# Refining a minibinder against a bacterial Mut7-C RNase domain protein

The target was a bacterial protein containing a Mut7-C RNase domain, and the sequence used may represent just one domain of it.

Target sequence: MEFSGNVKFAADKMLGRLARWLRVIGQDVIYGPHLSGYGLVRAARQEGRLILTRDGGIGKKSPPPYLFIESDRFREQLKQVIEACRLDPLRNAFSRCVECNTPFEAITKAEVEGKVPPYVFATQERFSFCRRCQRIYWPATHQRKMLEELKALGSESPGI

The starting design was a helical minibinder of 94 residues.

Starting sequence: MTEKELEQLFNNMSGNIALFAILPEDIDEEENKKTIKEIRKEFKQFLYEIKENPDSFLEILLKELEKKKLDPKFLEELKKALKEDVEEVKKELQ

Predicted structure:
Amino acid sequence: MEFSGNVKFAADKMLGRLARWLRVIGQDVIYGPHLSGYGLVRAARQEGRLILTRDGGIGKKSPPPYLFIESDRFREQLKQVIEACRLDPLRNAFSRCVECNTPFEAITKAEVEGKVPPYVFATQERFSFCRRCQRIYWPATHQRKMLEELKALGSESPGI
Amino acid sequence: MTEKELEQLFNNMSGNIALFAILPEDIDEEENKKTIKEIRKEFKQFLYEIKENPDSFLEILLKELEKKKLDPKFLEELKKALKEDVEEVKKELQ
């Protein structure tokens, strides 16, 4: 099982949207404008990361492990990675900062009081803290909607 | 509330609103309007709750949104809407 468990990723600079949503489901993903070609391979080797790329030429030069991303459609890309790596998009959802890739720290509702709007404090039970951003986060509506789409992943292709 | 406490509140809220923002792929006009409507709802609720420094919060939120590399049409529509909301709230706070 090459891609199961504690897989870390390095995303090609053209896959930034995919990288952000992998972070939403808790995955450790690096990406940036310098992560293409040699830079991508070097960064992946340094940290033992699975490369995510649409560059078909990467396979010809003894690369580190990589997953060729087949589609140019974001939702198909995300489904491909989830299936290939056997990720559970619900188990670790909202556990990692989308902005900086840092795992969230737990923060109690008592510690949040006065630091978020009163209506947020009254309606949200789950808060997370990103030490690097120095910011308190709570689950966004669009993130919850995407997770509902991902719940249906196992039923999208029933066998005959 | 102190100015430092207000700034922290603004930073927390702006970061969370910015997570609503959508990258440009496959966005159509109907989805853009739904997303802008959701962002405006959260933005106005925050402005009415806090009632202080709406222009300062708008500035902080717009800076955060610029970092997201959003679709230019979506960003322009959102900016226009948020500026309208600030003017509405300021009139009601007089």

The site centred on a target strand running from Gln134 to Tyr137, followed by Trp138. Around it lay the segment from Lys115 to Tyr119, a loop carrying Val98 and Glu99, and a helix bearing Arg17, Arg20, Trp21 and Val24. The binder laid its first helix across this surface, with further contacts from its second and third helices.

All structures and binding outcomes here came from prediction, and none from experiment. Each variant was compared with its parent, the best design up to that point.

## N12D

Binder Asn12, in the first helix, hydrogen-bonded to the backbone of target Lys115 and Ile136 and packed against Ile136. Replacing it with aspartate was predicted to weaken binding greatly.

The variant could not be placed reliably on the target. Aspartate has nearly the shape of asparagine, but its charged side chain cannot donate hydrogen bonds, which probably made it a poor partner for backbone carbonyls.

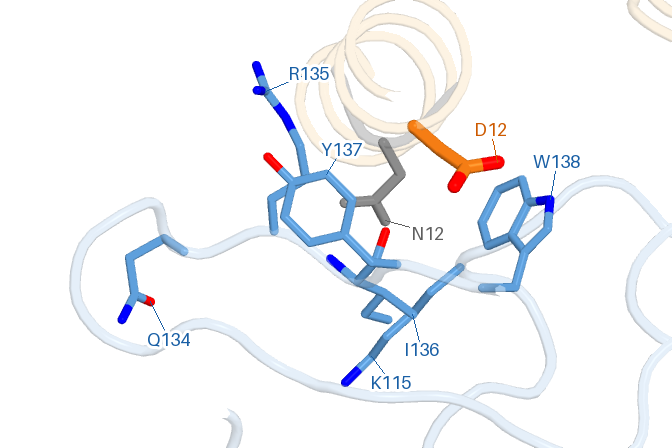
N12D laid onto the parent's pose near target Lys115 and Gln134 to Trp138, with the old side chain gray, the new one orange and target residues blue. Here and below, any dashes link polar atoms that lie close in one sampled model; the text counts only contacts that most of the models share.

## N12M

The same asparagine, bridging the target backbone at Lys115 and Ile136, was next changed to methionine. This variant underperformed badly in silico.

Again no dependable pose emerged. Methionine is uncharged but has no amide, so the problem at this position seemed to go beyond charge to the loss of hydrogen bonding.

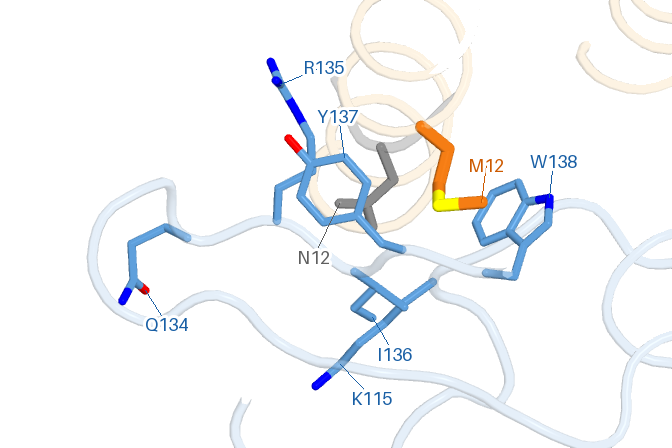
N12M laid onto the parent's pose, with target Lys115 and Gln134 to Trp138.

## L9F

Binder Leu9, about a turn earlier in the helix, rested against target Val116 and Pro117. With phenylalanine there, the predicted effect was strongly negative.

The ring touched Pro117 but not Val116, and the binder shifted, bringing its Phe46 against target Tyr119. A rigid aromatic side chain was probably too bulky for the space leucine had filled.

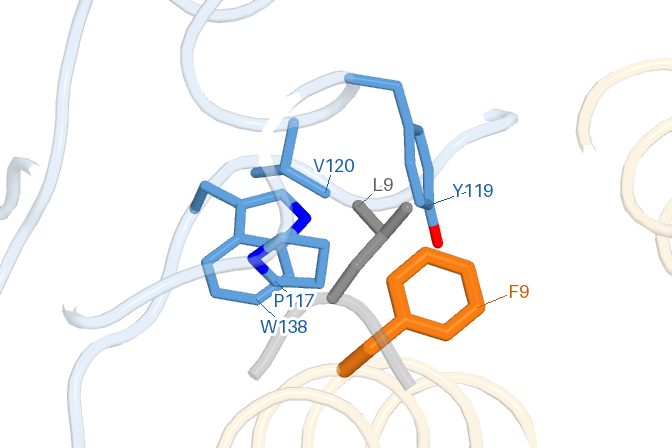
L9F with target Pro117, Tyr119, Val120 and Trp138, the parent laid onto the new pose.

## E49K

In the binder's second helix, Glu49 packed against target Pro118 and Tyr119. Reversing its charge with lysine was expected to reduce affinity sharply.

Lys49 found no stable partner. The binder moved, losing its Met13 contact with target Pro117 and its Glu64 salt bridge to target Arg135, while its Lys68 came close to that same positive arginine. Glutamate may have helped hold this edge in place, though its contacts did not reveal why charge should matter.

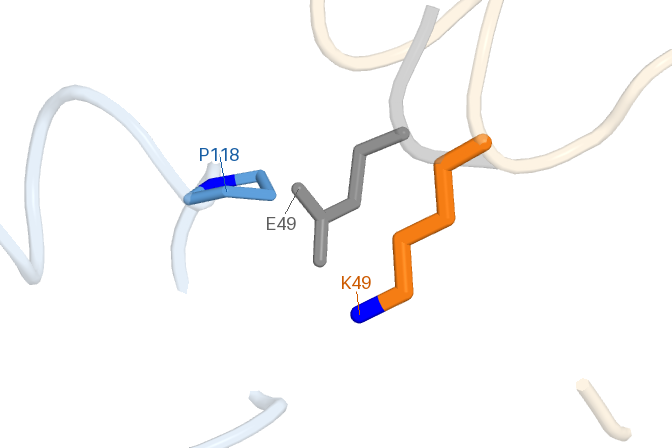
E49K beside target Pro118, with the parent laid onto the new pose.

## N12W

Tryptophan was tried in place of binder Asn12, the partner of the target backbone at Lys115 and Ile136. It was predicted to weaken binding by a wide margin.

Trp12 packed on target Pro117 and hydrogen-bonded to Tyr119, but in a displaced pose. Binder Leu9 lost its packing, and binder Asn11 lost its backbone bond to target Arg135. All three replacements at position 12 suggested that a small, neutral amide was needed to align the helix with the target.

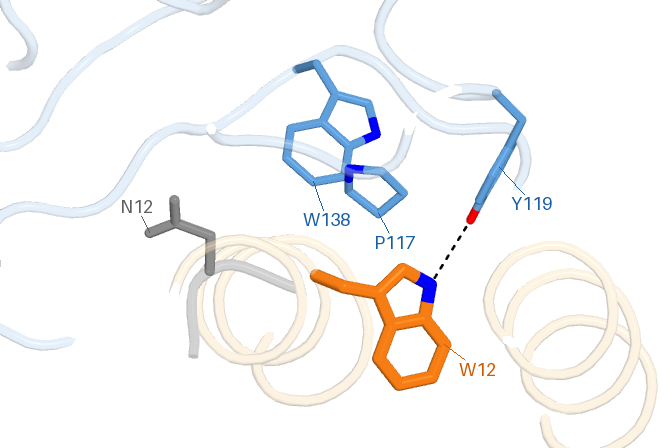
N12W with target Pro117, Tyr119 and Trp138, the parent laid onto the new pose.

## Q8F

Binder Gln8, in the first helix, lay against target Lys115. The phenylalanine variant fell far below the parent in silico.

Its position on the target was too uncertain for contacts to be read. One possibility is that a large hydrophobic ring suited this spot beside a charged lysine poorly.

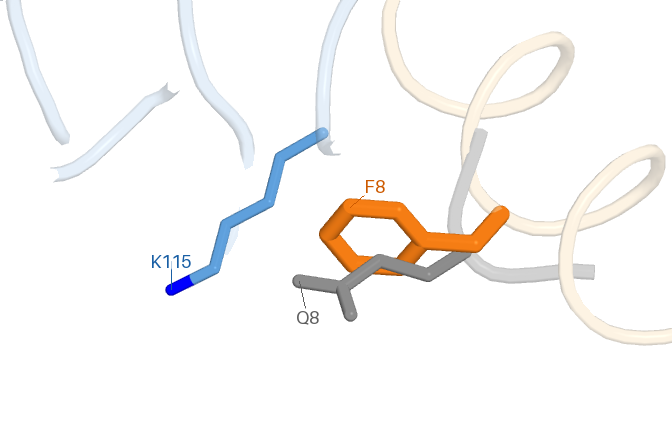
Q8F beside target Lys115.

## G15V

Binder Gly15, midway along the first helix, only grazed target Arg135 and Tyr137. Valine at this position was expected to reduce affinity substantially.

Val15 packed against target Val98 and Glu99, but the helix slid, giving up the contacts of binder Leu9 with target Val116 and binder Asn11 with target Arg135. Having no side chain had probably allowed the helix to sit close to the strand.

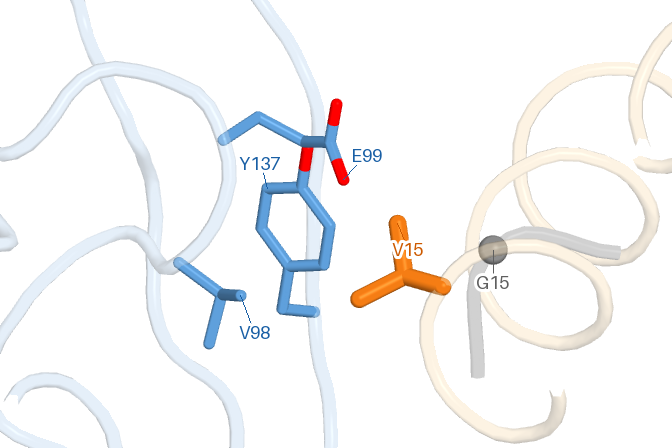
G15V with target Val98, Glu99 and Tyr137, the parent laid onto the new pose.

## G15R

The same glycine, lightly touching target Arg135 and Tyr137, was then replaced with arginine. The predicted effect was large and negative.

Arg15 packed on target Tyr137 and hydrogen-bonded to the backbone of Trp138, yet the binder shifted and lost the same Leu9 and Asn11 contacts. Since two such different side chains behaved alike, lack of room was the likeliest explanation.

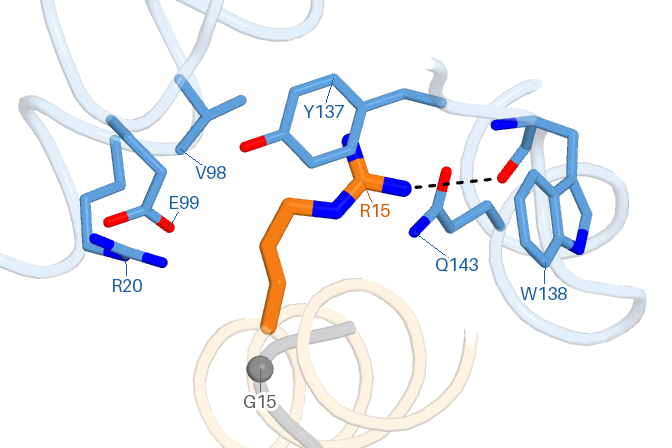
G15R among target Arg20, Val98, Glu99, Tyr137, Trp138 and Gln143, with the parent laid onto the new pose.

## E64F

Binder Glu64, in the third helix, formed a salt bridge with target Arg135 while sitting near the like charge of target Glu99. Phenylalanine underperformed in silico, though less severely than the preceding replacements.

The ring made no lasting contact, and the first helix was displaced. The salt bridge was apparently worth more than any relief from repulsion by Glu99.

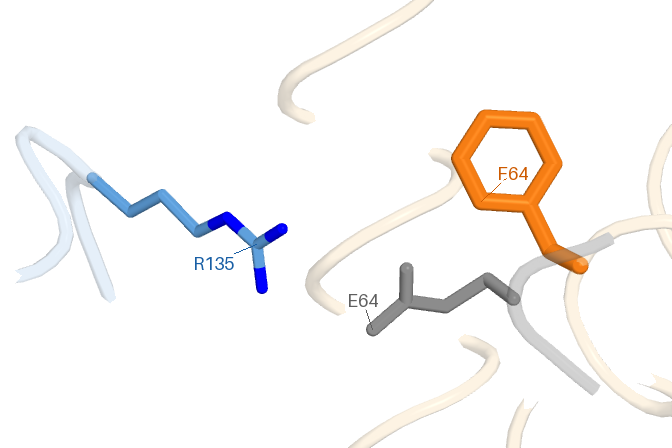
E64F beside target Arg135.

## I22V

Near the end of the binder's first helix, Ile22 just brushed target Arg17. Shortening it to valine was predicted to strengthen binding, and this variant became the parent.

Val22 packed against target Arg20, whose long side chain offers a nonpolar stem as well as a charged tip. Removing one carbon may have let this end of the binder settle closer to the target helix.

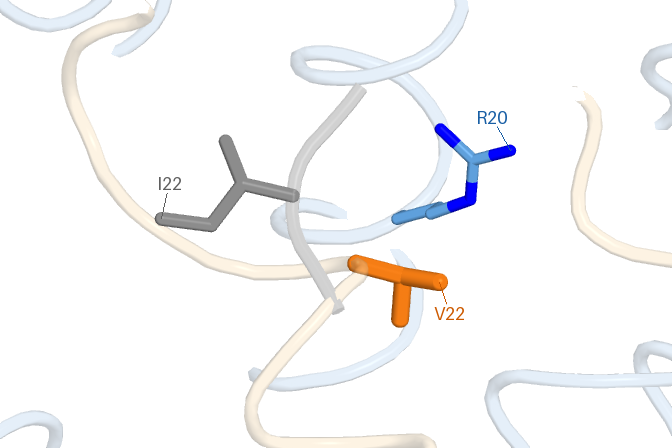
I22V beside target Arg20, with the earlier design laid onto the new pose.

## L9W

On the I22V parent, binder Leu9, which packed against target Val116 and Pro117, was changed to tryptophan. Affinity was expected to drop steeply.

Trp9 touched target Pro117 and hydrogen-bonded to Tyr119. However, the binder moved, and its Met13 came away from target Pro117 and Trp138. As with phenylalanine, the larger ring seemed to be accommodated only by disturbing its neighbours.

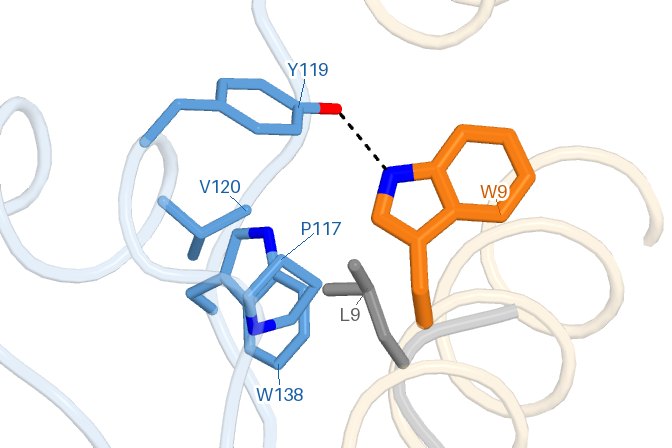
L9W with target Pro117, Tyr119, Val120 and Trp138, the parent laid onto the new pose.

## L23I

In the parent, binder Leu23 packed against target Arg20, Trp21 and Val24 and made a backbone hydrogen bond to Trp21. Its isomer isoleucine was predicted to weaken binding drastically.

Ile23 merely skimmed target Arg17, and the pose shifted. Isoleucine branches nearer the backbone than leucine, so it probably could not reach into the same patch despite being similarly hydrophobic.

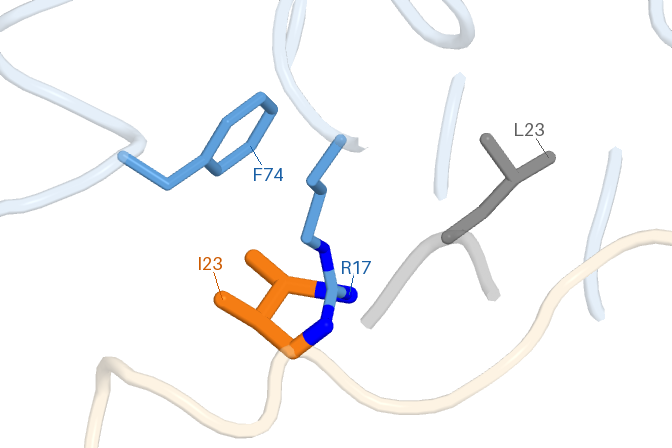
L23I with target Arg17 and Phe74, the parent laid onto the new pose.

## P24M

Binder Pro24 closed the first helix, its backbone hydrogen-bonded to target Arg17. The methionine variant outperformed the parent in silico and replaced it, carrying I22V/P24M forward.

Met24 made only glancing contact with target Arg17 and Trp21, while binder Leu23 gained a backbone hydrogen bond to Arg17. The benefit may therefore have come from releasing proline's constraint on the backbone more than from new packing.

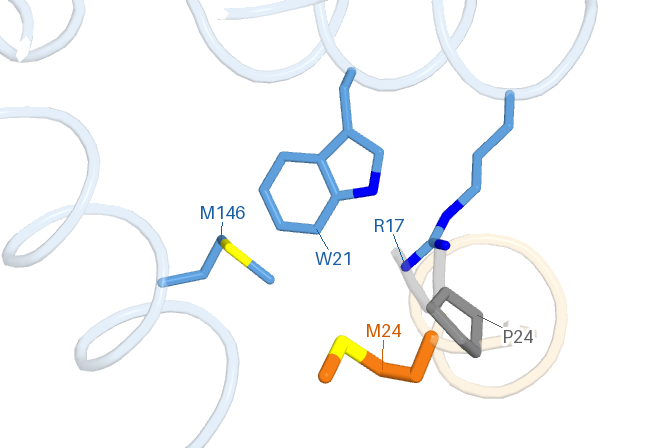
P24M with target Arg17, Trp21 and Met146.

## E38D

Binder Glu38, in the second helix, lay against target His142. Shortening it to aspartate had a strongly negative predicted effect.

Asp38 formed a salt bridge with target Lys145 instead, and the binder shifted, its Leu23 now touching target Met146. The charge was unchanged, so glutamate's longer reach was probably what had suited this position.

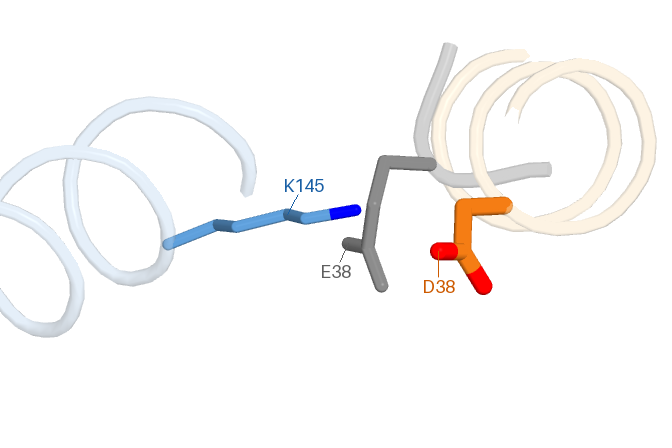
E38D beside target Lys145, with the parent laid onto the new pose.

## Q8D

In the I22V/P24M parent, binder Gln8 had only slight contact with target Lys115. Aspartate left predicted binding essentially unchanged, and the parent was kept.

Asp8 was equally peripheral and formed no salt bridge with the lysine. Considered alongside Q8F, this suggested that the position tolerated polar side chains more readily than a bulky ring, although the two were tested on different parents.

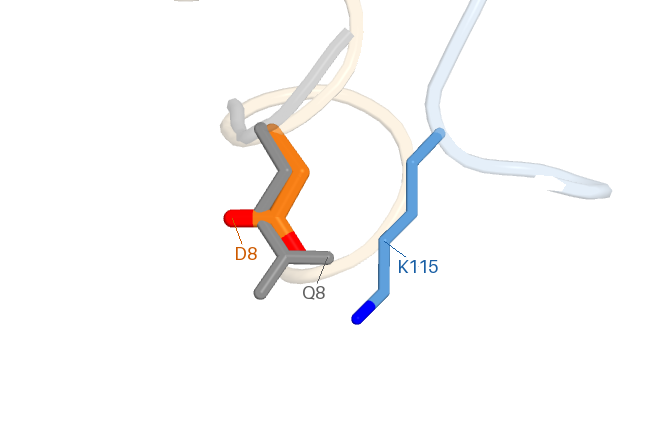
Q8D beside target Lys115.

## The final design

The best design overall was I22V/P24M. It was predicted to bind far more strongly than the starting design, and its interface was modelled with confidence.

Final sequence: MTEKELEQLFNNMSGNIALFAVLMEDIDEEENKKTIKEIRKEFKQFLYEIKENPDSFLEILLKELEKKKLDPKFLEELKKALKEDVEEVKKELQ

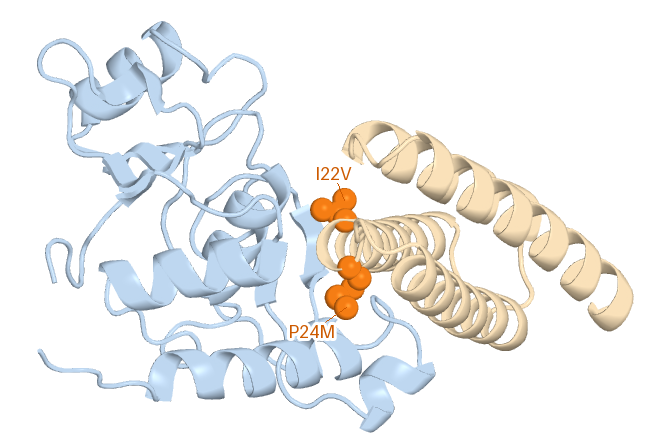
The final complex, with the target pale blue, the binder pale orange and the I22V/P24M side chains as orange spheres.

## What the target wants from a binder

The predictions favored a helix lying close along the target's strand. Binder Asn12 and Asn16 supplied amides to the target backbone at Lys115, Ile136 and Trp138, supported by binder Asn11, while glycine at position 15 left clearance. Binder Leu9 and Met13 covered target Pro117 with nonaromatic hydrophobic side chains. Of these, Asn11, Met13 and Asn16 were never varied, so their roles rested on modelled contacts alone.

Against the target helix from Arg17 to Val24, the preferred binder residues were a compact valine at 22, leucine at 23 and methionine over proline at 24. Around the edges, glutamates were favored at binder positions 38, 49 and 64, facing target His142, Tyr119 and Arg135 respectively.

The predictions argued against aromatic rings at binder positions 8 and 9, added bulk at 15, loss of the amide at 12, and shortening, reversing or removing those edge glutamates. A new contact was no advantage when it came at the cost of the helix's close fit.